# Changing a minibinder against a Psychrobacter glutaredoxin

A cysteine on a loop marks one edge of this site, and a pair of helical methionines lies toward another. The target is a glutaredoxin family protein from Psychrobacter, possibly one domain of it, and the binder has 80 residues. Every structure and effect here is computed, with no experiment to confirm it.

Target: MHNDNNIEVLRARVIAASPNLNTTENSNQWWLLGTSGCHLCDIAEQIITQFQAVQPISYQYVDIADFDETLMMEFATTIPVILTPSKRLDYPFSVMDLQQLLAHN

Starting binder: SMEKEEIKKRMEKLIREFEELVEKGIEEAESMVEYLKELIENIESIPVEELEKAARKAKRFLTVYEEIYEERKKEKEKNQ

The two are predicted to dock like this:
């Protein structure tokens, strides 16, 4: 599987780089990786909000500007990115893509 | 204020550098150009602390996008 063996490691790196990230709740939480000034990241939040109307998921916004440069390079040309406990989903995505992401999580 | 004028000059320099990266193919840097221009346009209504934070963030993205450009350039040269 291309790149999916790294999700656990990638999430651990994000946790280490994001001291304000709430990691004390259940492991099903999604992270939306983005940054200020990212127009597509704003659109992604709107899509997730639409999805929340029909599925009780929670997410945290994670600003990649807080990361070290190596980790920033992982995402700087692909944000917005949804990072679940087991999967990565890069924009573009629709509400249907989020449903499939939740079903296979 | 003089602090805001200094930050404005830094942001204008960053805009030119991001625009250069966009021209070189790092299209994602355009978002940073648009963001910094908006901050400059509204500079009097934005606290100095927020402007300073934004300029530092932008500089970090500039460094990252420059590194990405160099990596892509090396990959093209390697594959020729």
């Amino acid at each position: 599987m291309h790149n999916d063996n790294n999700i656990e490691v990638l999430r651990a790196r994000v946790i280490a780089a994001s001291p304000n990230l709430n990691t004390t709740e259940n492991s099903n939480q999604w992270w939306l990786l983005g940054t200020s000034g990212c127009h597509l990241c704003d659109i992604a939040e709107q899509i997730i909000t639409q999805f929340q109307a029909v599925q009780p998921i929670s997410y945290q916004y994670v600003d990649i500007a807080d990361f070290d440069e190596t980790l920033m390079m992982e995402f700087a040309t692909t944000i917005p990115v949804i990072l679940t406990p087991s999967k990565r989903l890069d924009y573009p995505f629709s509400v249907m893509d989020l449903q499939q992401l939740l079903a296979h999580n | 204020s003089m602090e805001k004028e200094e930050i404005k000059k830094r942001m204008e320099k960053l805009i030119r550098e991001f625009e250069e990266l966009v021209e070189k193919g790092i299209e994602e840097a355009e978002s940073m150009v648009e963001y910094l221009k908006e901050l400059i346009e509204n500079i009097e209504s934005i606290p100095v602390e927020e402007l300073e934070k934004a300029a530092r963030k932008a500089k970090r993205f500039l460094t990252v996008y420059e590194e990405i450009y160099e990596e892509r350039k090396k990959e093209k040269e390697k594959n020729q």

The binder's second and third helices face the target. Each step changes the parent, the best design so far, and is judged against it. The residues being changed are always the binder's, and those they touch are the target's.

## Step 1

Q: Tyr35 rests on the target's Ser36 and Gly37, while Glu71 grazes Met73. What comes of changing tyrosine 35 to phenylalanine and glutamate 71 to isoleucine?

A: The pair is predicted to be strongly deleterious, and the binder cannot be placed reliably. Both changes remove polar groups, but either could be responsible.

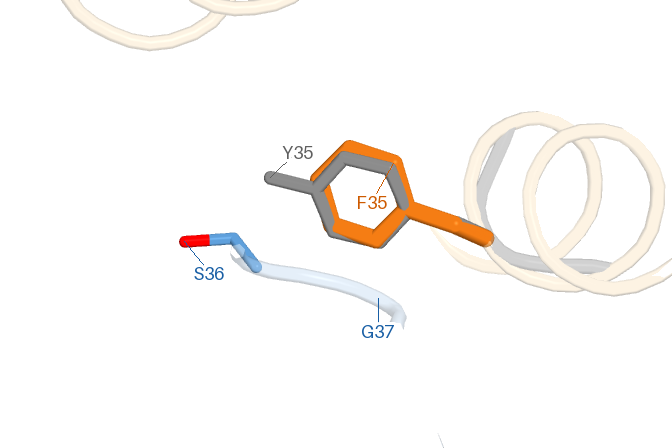
Tyrosine 35 to phenylalanine, overlaid on the parent's pose near Ser36 and Gly37, with the old side chain gray, the new one orange and target residues blue. In every panel, a dashed line is a polar contact in that particular model; the text follows the consensus of the predictions, so the two can differ.

## Step 2

Q: Arg60 hydrogen-bonds to the target's backbone at Ala65 and Phe67 and leans on Met72. What if we change arginine 60 to tyrosine and the peripheral glutamate 71 to aspartate?

A: The variant ranks far worse, with no dependable pose. Losing a flexible, charged donor to those backbone carbonyls may matter, though Asp71 could contribute.

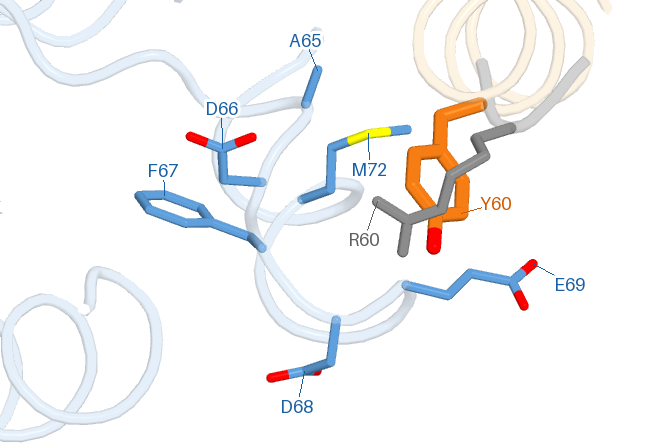
Arginine 60 to tyrosine, near the target's Ala65, Phe67 and Met72.

## Step 3

Q: Tyr65 touches the target's Ala76 and bonds to its backbone, Glu67 lies against Met73, and Arg72 brushes Thr77. How do tyrosine 65 to tryptophan, glutamate 67 to alanine and arginine 72 to histidine fare?

A: The predicted effect is sharply negative. Tryptophan may be too bulky, but the pose is too uncertain to tell.

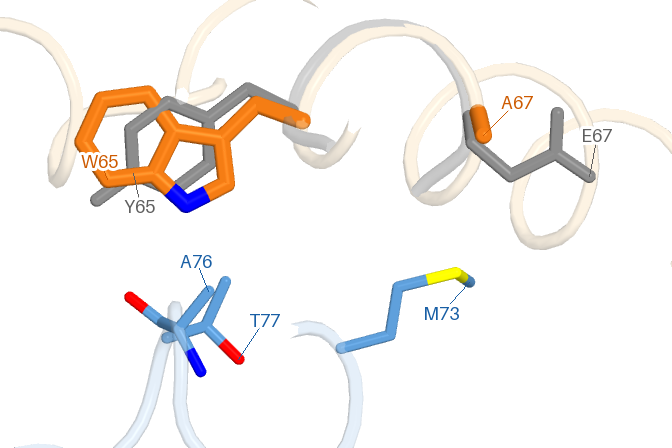
Tyrosine 65 to tryptophan and glutamate 67 to alanine, overlaid on the parent's pose near the target's Met73, Ala76 and Thr77.

## Step 4

Q: Glu28 meets the target's Thr77, Val64 sits against Glu69, Met72 and Met73, and Ile68 covers Met73 and Thr77. What about glutamate 28 to tyrosine, valine 64 to methionine and isoleucine 68 to threonine?

A: Together they are predicted to diminish binding greatly, and no trustworthy arrangement emerges. Reshaping two neighbouring hydrophobic side chains may spoil the fit over the target's methionines.

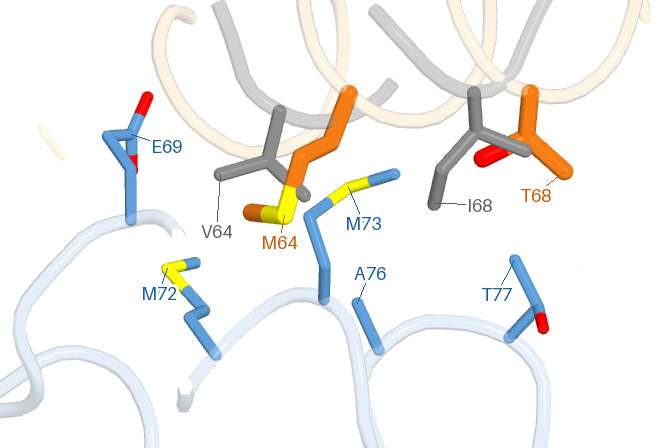
Valine 64 to methionine and isoleucine 68 to threonine, near the target's Met72, Met73 and Thr77.

## Step 5

Q: What happens with isoleucine 68 to serine alone, at that contact with the target's Met73 and Thr77?

A: This variant is predicted to bind far more weakly. Serine hardly reaches either residue, and the binder's Tyr65 loses its bond to the Ala76 backbone. The patch probably needs isoleucine's nonpolar bulk, which threonine in step 4 also reduces.

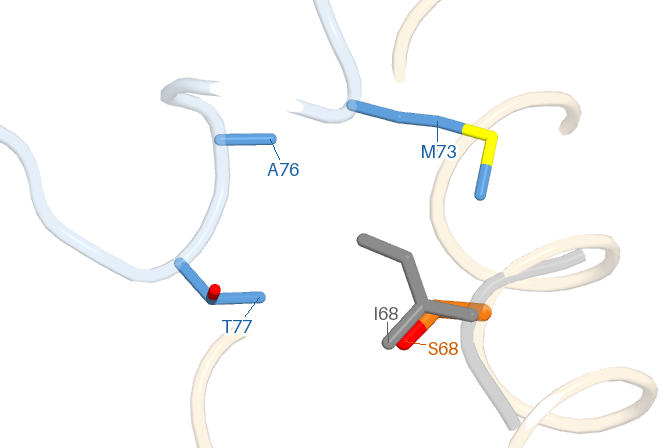
Isoleucine 68 to serine, near the target's Met73, Ala76 and Thr77.

## Step 6

Q: Arg60 bonds to the target's backbone, and Ile68 covers Met73 and Thr77. Suppose we change arginine 60 to phenylalanine and isoleucine 68 to arginine?

A: The result ranks much worse, and its placement is unreliable. Phenylalanine's ring cannot replace the hydrogen bonds, and arginine brings charge to a largely nonpolar patch, so both are plausible causes.

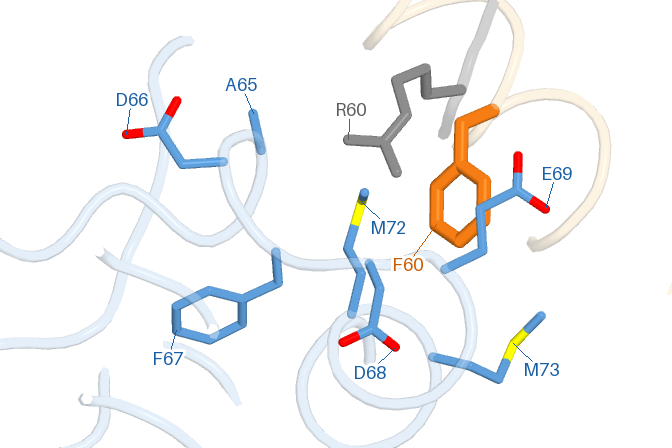
Arginine 60 to phenylalanine, near the target's Ala65, Phe67 and Met72.

## Step 7

Q: Met32, on the second helix, only skims the target's Ser36. What does methionine 32 to histidine do?

A: It is predicted to be beneficial, and this design becomes the parent. Histidine merely skims Thr35 instead, so the contacts do not explain the gain.

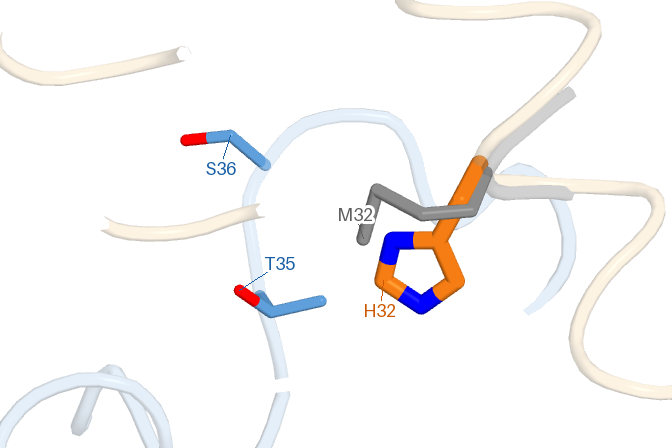
Methionine 32 to histidine, near the target's Thr35 and Ser36.

## Step 8

Q: Glu28 touches the target's Thr77, and Arg60 engages Ala65, Phe67 and Met72. What follows from glutamate 28 to glutamine with arginine 60 to lysine?

A: The pair is predicted to boost binding, and both changes are kept. Gln28 adds a hydrogen bond to the Thr77 backbone, Lys60 preserves arginine's contacts, and the binder's Thr63 now meets the target's Glu69. Glutamine's amide can donate a hydrogen bond where a carboxylate cannot, which may help, but the credit belongs to the pair.

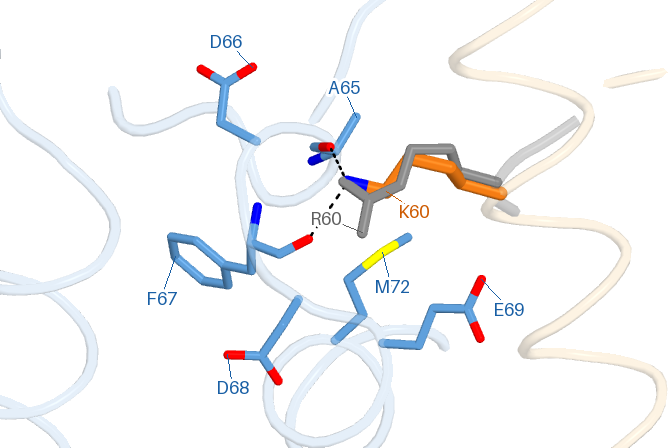
Arginine 60 to lysine, near the target's Ala65, Phe67 and Met72.

## Step 9

Q: Tyr35 lies over the target's Ser36 and Gly37, and Lys57 forms a salt bridge with Asp63 while touching Ala65. How about tyrosine 35 to glutamine and lysine 57 to valine?

A: The predicted effect is negative. Gln35 bonds to the Ser36 backbone and still touches Gly37, while Val57 keeps only the Ala65 contact. The new bond probably cannot repay the loss of both a ring and a salt bridge.

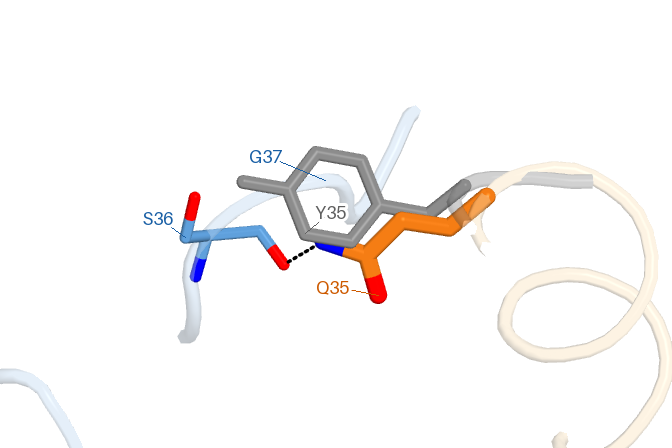
Tyrosine 35 to glutamine, near the target's Ser36 and Gly37.

## Step 10

Q: Tyr35 covers the target's Ser36 and Gly37, Thr63 touches Glu69, and Val64 contacts Glu69 and both methionines. Where do tyrosine 35 to glutamine, threonine 63 to isoleucine and valine 64 to isoleucine lead?

A: They rank far worse, although Lys57 gains bonds to the target's Thr35 and Ser36. Gln35 touches only Gly37, Ile63 makes no lasting contact, and Ile64 keeps valine's partners. Thinner packing at 35 and 63 may be the cost.

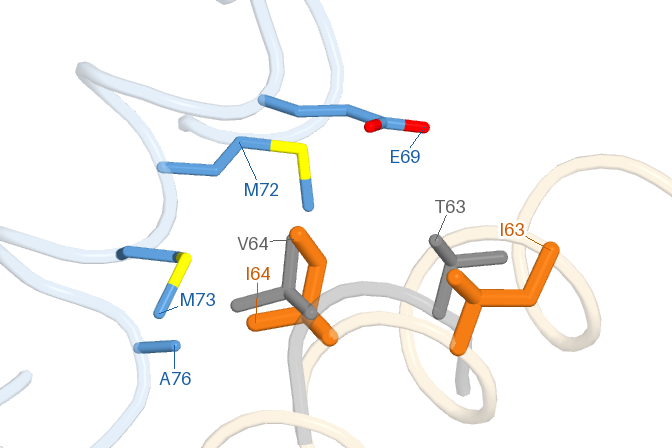
Threonine 63 to isoleucine and valine 64 to isoleucine, near the target's Glu69, Met72 and Met73.

## Step 11

Q: Lys57 pairs with the target's Asp63, and Lys60 bonds to the backbone at Ala65 and Phe67. What about lysine 57 to arginine with lysine 60 to isoleucine?

A: Binding is predicted to diminish sharply. Arg57 retains the salt bridge, but Ile60 only touches Met72, and Thr63 and Val64 lose the target's Glu69. Suspicion falls on position 60, though it is not tested alone.

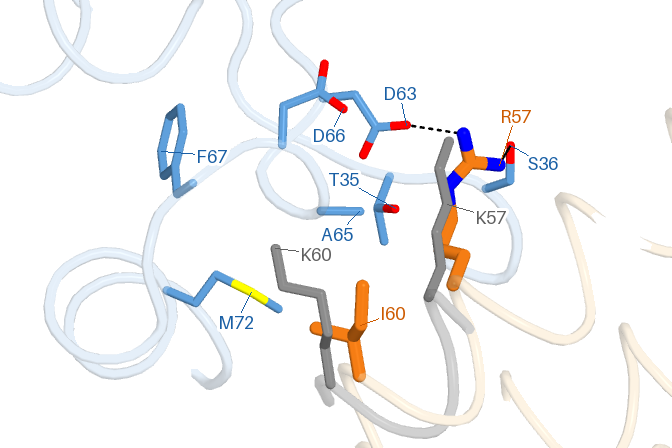
Lysine 57 to arginine and lysine 60 to isoleucine, near the target's Asp63, Ala65, Phe67 and Met72.

## Step 12

Q: Phe61 nestles among the target's Thr35, Ile64, Ala65 and Met72. What is the effect of phenylalanine 61 to tyrosine?

A: The change is predicted to be highly deleterious. Tyrosine keeps those partners and even bonds to Thr35, so the contacts alone do not account for it. Burying a hydroxyl in this mostly nonpolar pocket may cost more than the bond returns.

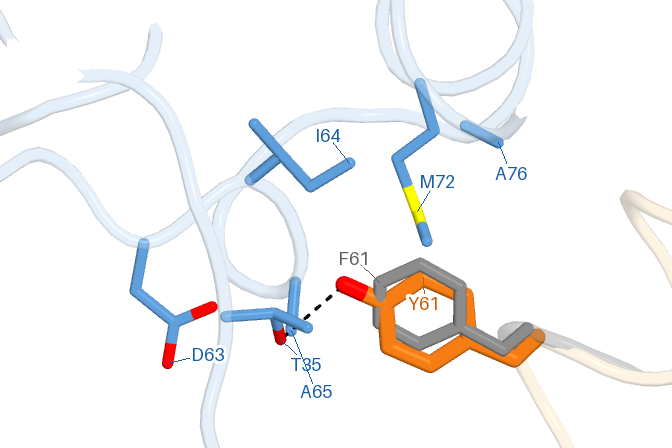
Phenylalanine 61 to tyrosine, near the target's Thr35, Ile64, Ala65 and Met72.

## Step 13

Q: Glu34 has no lasting target contact, Lys57 pairs with Asp63, and Lys60 bonds to the backbone. What comes of glutamate 34 to lysine, lysine 57 to serine and lysine 60 to leucine?

A: The variant is predicted to bind much more weakly. Lys34 stays clear, Ser57 and Leu60 scarcely reach the target, and the binder's Glu67 ends up near the like-charged target Glu69. Removing both polar anchors probably loosens the third helix.

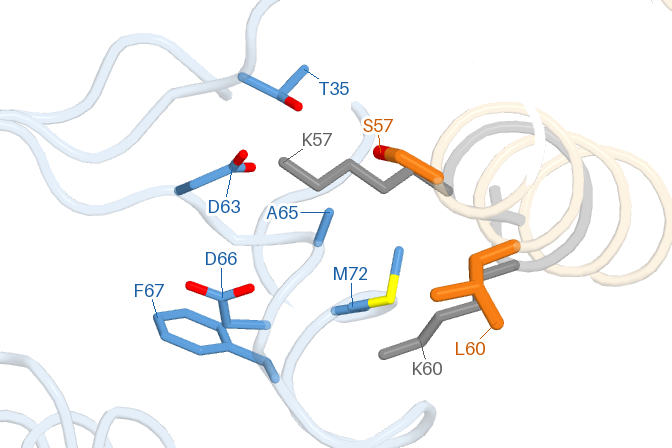
Lysine 57 to serine and lysine 60 to leucine, near the target's Asp63, Ala65 and Met72.

## Step 14

Q: Tyr65 bonds to the target's Ala76 backbone and lies against Ala76 and Thr77. How does tyrosine 65 to phenylalanine compare?

A: It is predicted to be neutral, and the parent stays. The hydrogen bond disappears while the packing remains, suggesting that the ring does the useful work.

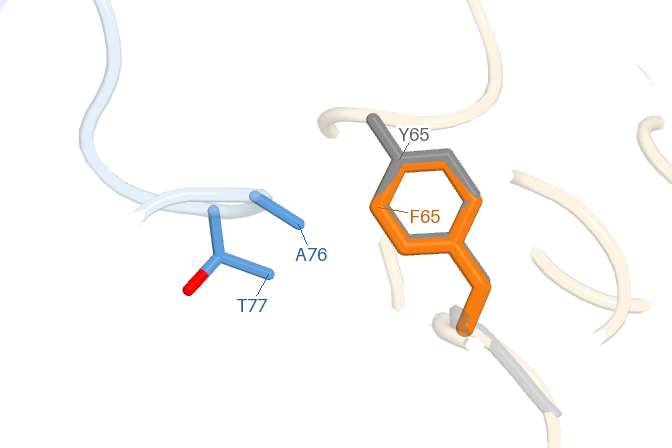
Tyrosine 65 to phenylalanine, near the target's Ala76 and Thr77.

## Step 15

Q: Ser31 grazes the target's Gly37, Tyr35 covers Ser36 and Gly37, and Lys60 bonds to Ala65 and Phe67. What if we change serine 31 to leucine, tyrosine 35 to glutamine and lysine 60 to methionine?

A: The predicted effect is strongly negative. Leu31 brushes Gly37 and Cys38, Gln35 trades packing for a Ser36 backbone bond, and Met60 retains only Met72. Methionine has lysine's length without its charged tip, which may explain part of the loss.

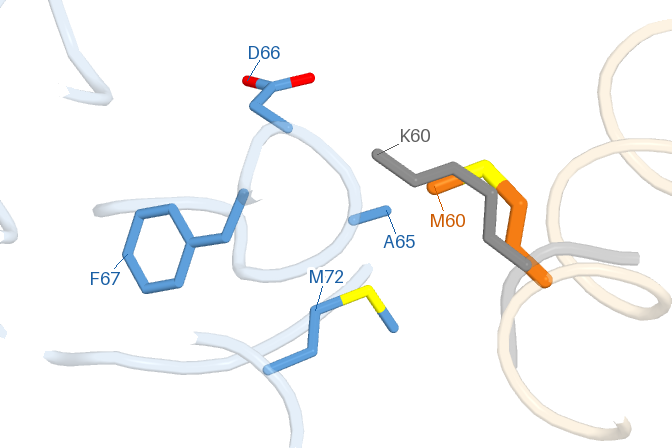
Lysine 60 to methionine, near the target's Ala65, Phe67 and Met72.

## Step 16

Q: Glu67 rests against the target's Met73. What does glutamate 67 to alanine do by itself?

A: It ranks about level with the parent and is not kept. Alanine still touches Met73, so the carboxylate seems dispensable. That points toward the other changes in step 3, although the parent differs.

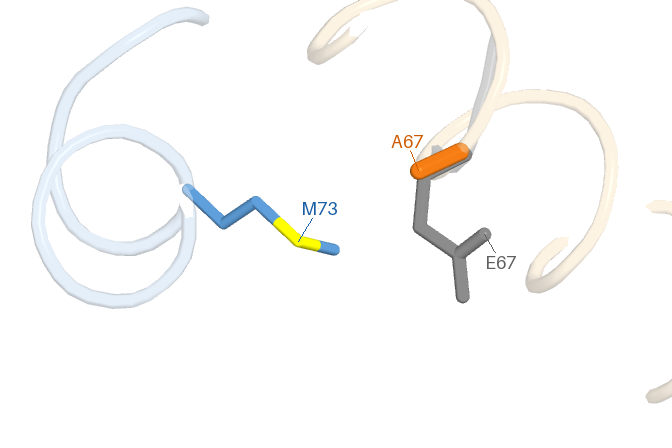
Glutamate 67 to alanine, near the target's Met73.

## Step 17

Q: Ser31 barely reaches the target's Gly37, and neither Leu62 nor Tyr69 makes steady contact. What follows from serine 31 to aspartate, leucine 62 to valine and tyrosine 69 to glutamate?

A: This design is predicted to bind more tightly and becomes the parent. Asp31 settles against Cys38 and bonds to the His39 backbone, while the other new residues stay off the target. A carboxylate suits the exposed backbone amides at a helix's start, making Asp31 the likely, though unisolated, contributor.

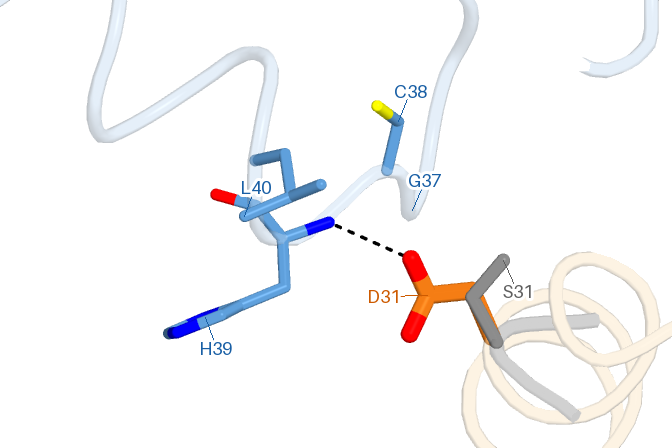
Serine 31 to aspartate, near the target's Cys38 and His39.

## Step 18

Q: Asp31 engages the target's Cys38 and His39, and Val64 sits against Glu69, Met72 and Met73. How do aspartate 31 to lysine and valine 64 to phenylalanine fare?

A: They are predicted to be severely deleterious, leaving no credible pose. Lysine cannot accept the backbone hydrogen bond, and phenylalanine may crowd the methionines.

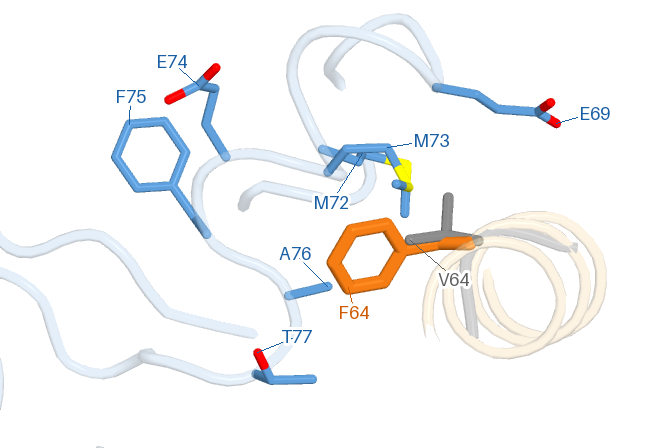
Valine 64 to phenylalanine, overlaid on the parent's pose near the target's Glu69, Met72 and Met73.

## Step 19

Q: Lys60 bonds to the target's Ala65 and Phe67 backbone, and Glu67 touches Met73. What about lysine 60 to tyrosine with glutamate 67 to valine?

A: The variant ranks far worse. Val67 keeps Met73, and Tyr60 bonds to the backbone at Phe67 and Glu69, but Asp31 slips off Cys38, and Thr63 and Val64 lose Glu69. Hydrogen bonding at 60 seems insufficient, and a flexible, positive side chain may be needed.

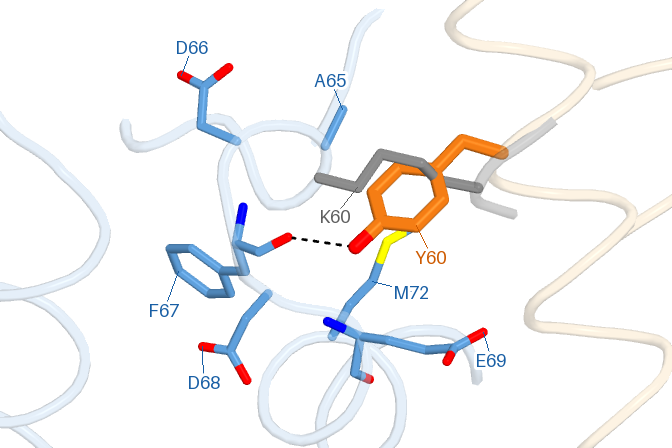
Lysine 60 to tyrosine, near the target's Ala65, Phe67, Glu69 and Met72.

## What this target wants

The best design comes from step 17. It carries Gln28, Asp31, His32, Lys60, Val62 and Glu69, ranks far better than the start, and has a confidently predicted interface.

Final binder: SMEKEEIKKRMEKLIREFEELVEKGIEQAEDHVEYLKELIENIESIPVEELEKAARKAKKFVTVYEEIEEERKKEKEKNQ

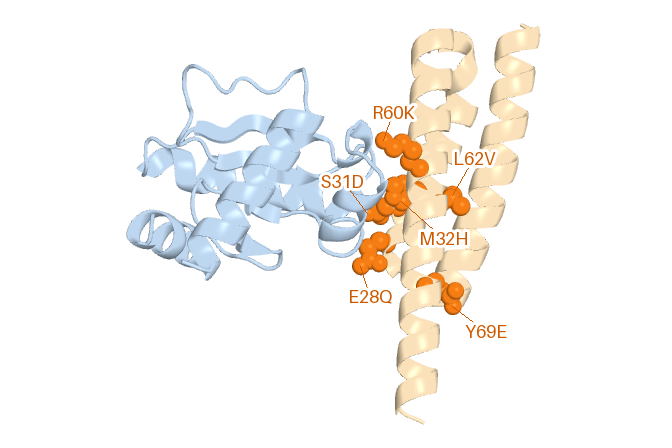
The final complex, with the target pale blue, the binder pale orange and side chains that differ from the start as orange spheres.

The predictions favor a nonpolar core on the binder's third helix: phenylalanine at 61 in the pocket by the target's Ile64 and Met72, a compact valine at 64, and isoleucine at 68 over Met73 and Thr77. Either tyrosine or phenylalanine serves at 65, and 67 tolerates alanine.

Around that core, they favor a positive side chain at 57 for the target's Asp63, and lysine or arginine at 60 for the Ala65 and Phe67 backbone. On the second helix, they favor glutamine at 28 for Thr77, aspartate at 31 for Cys38 and His39, histidine at 32, and tyrosine at 35 over Ser36 and Gly37.

The clearest changes to avoid, each tested alone, are adding a hydroxyl at 61 and shrinking 68 to serine. Uncharged residues at 57 or 60, larger ones at 64, and replacements for Tyr35 also accompany predicted losses, though always alongside other changes.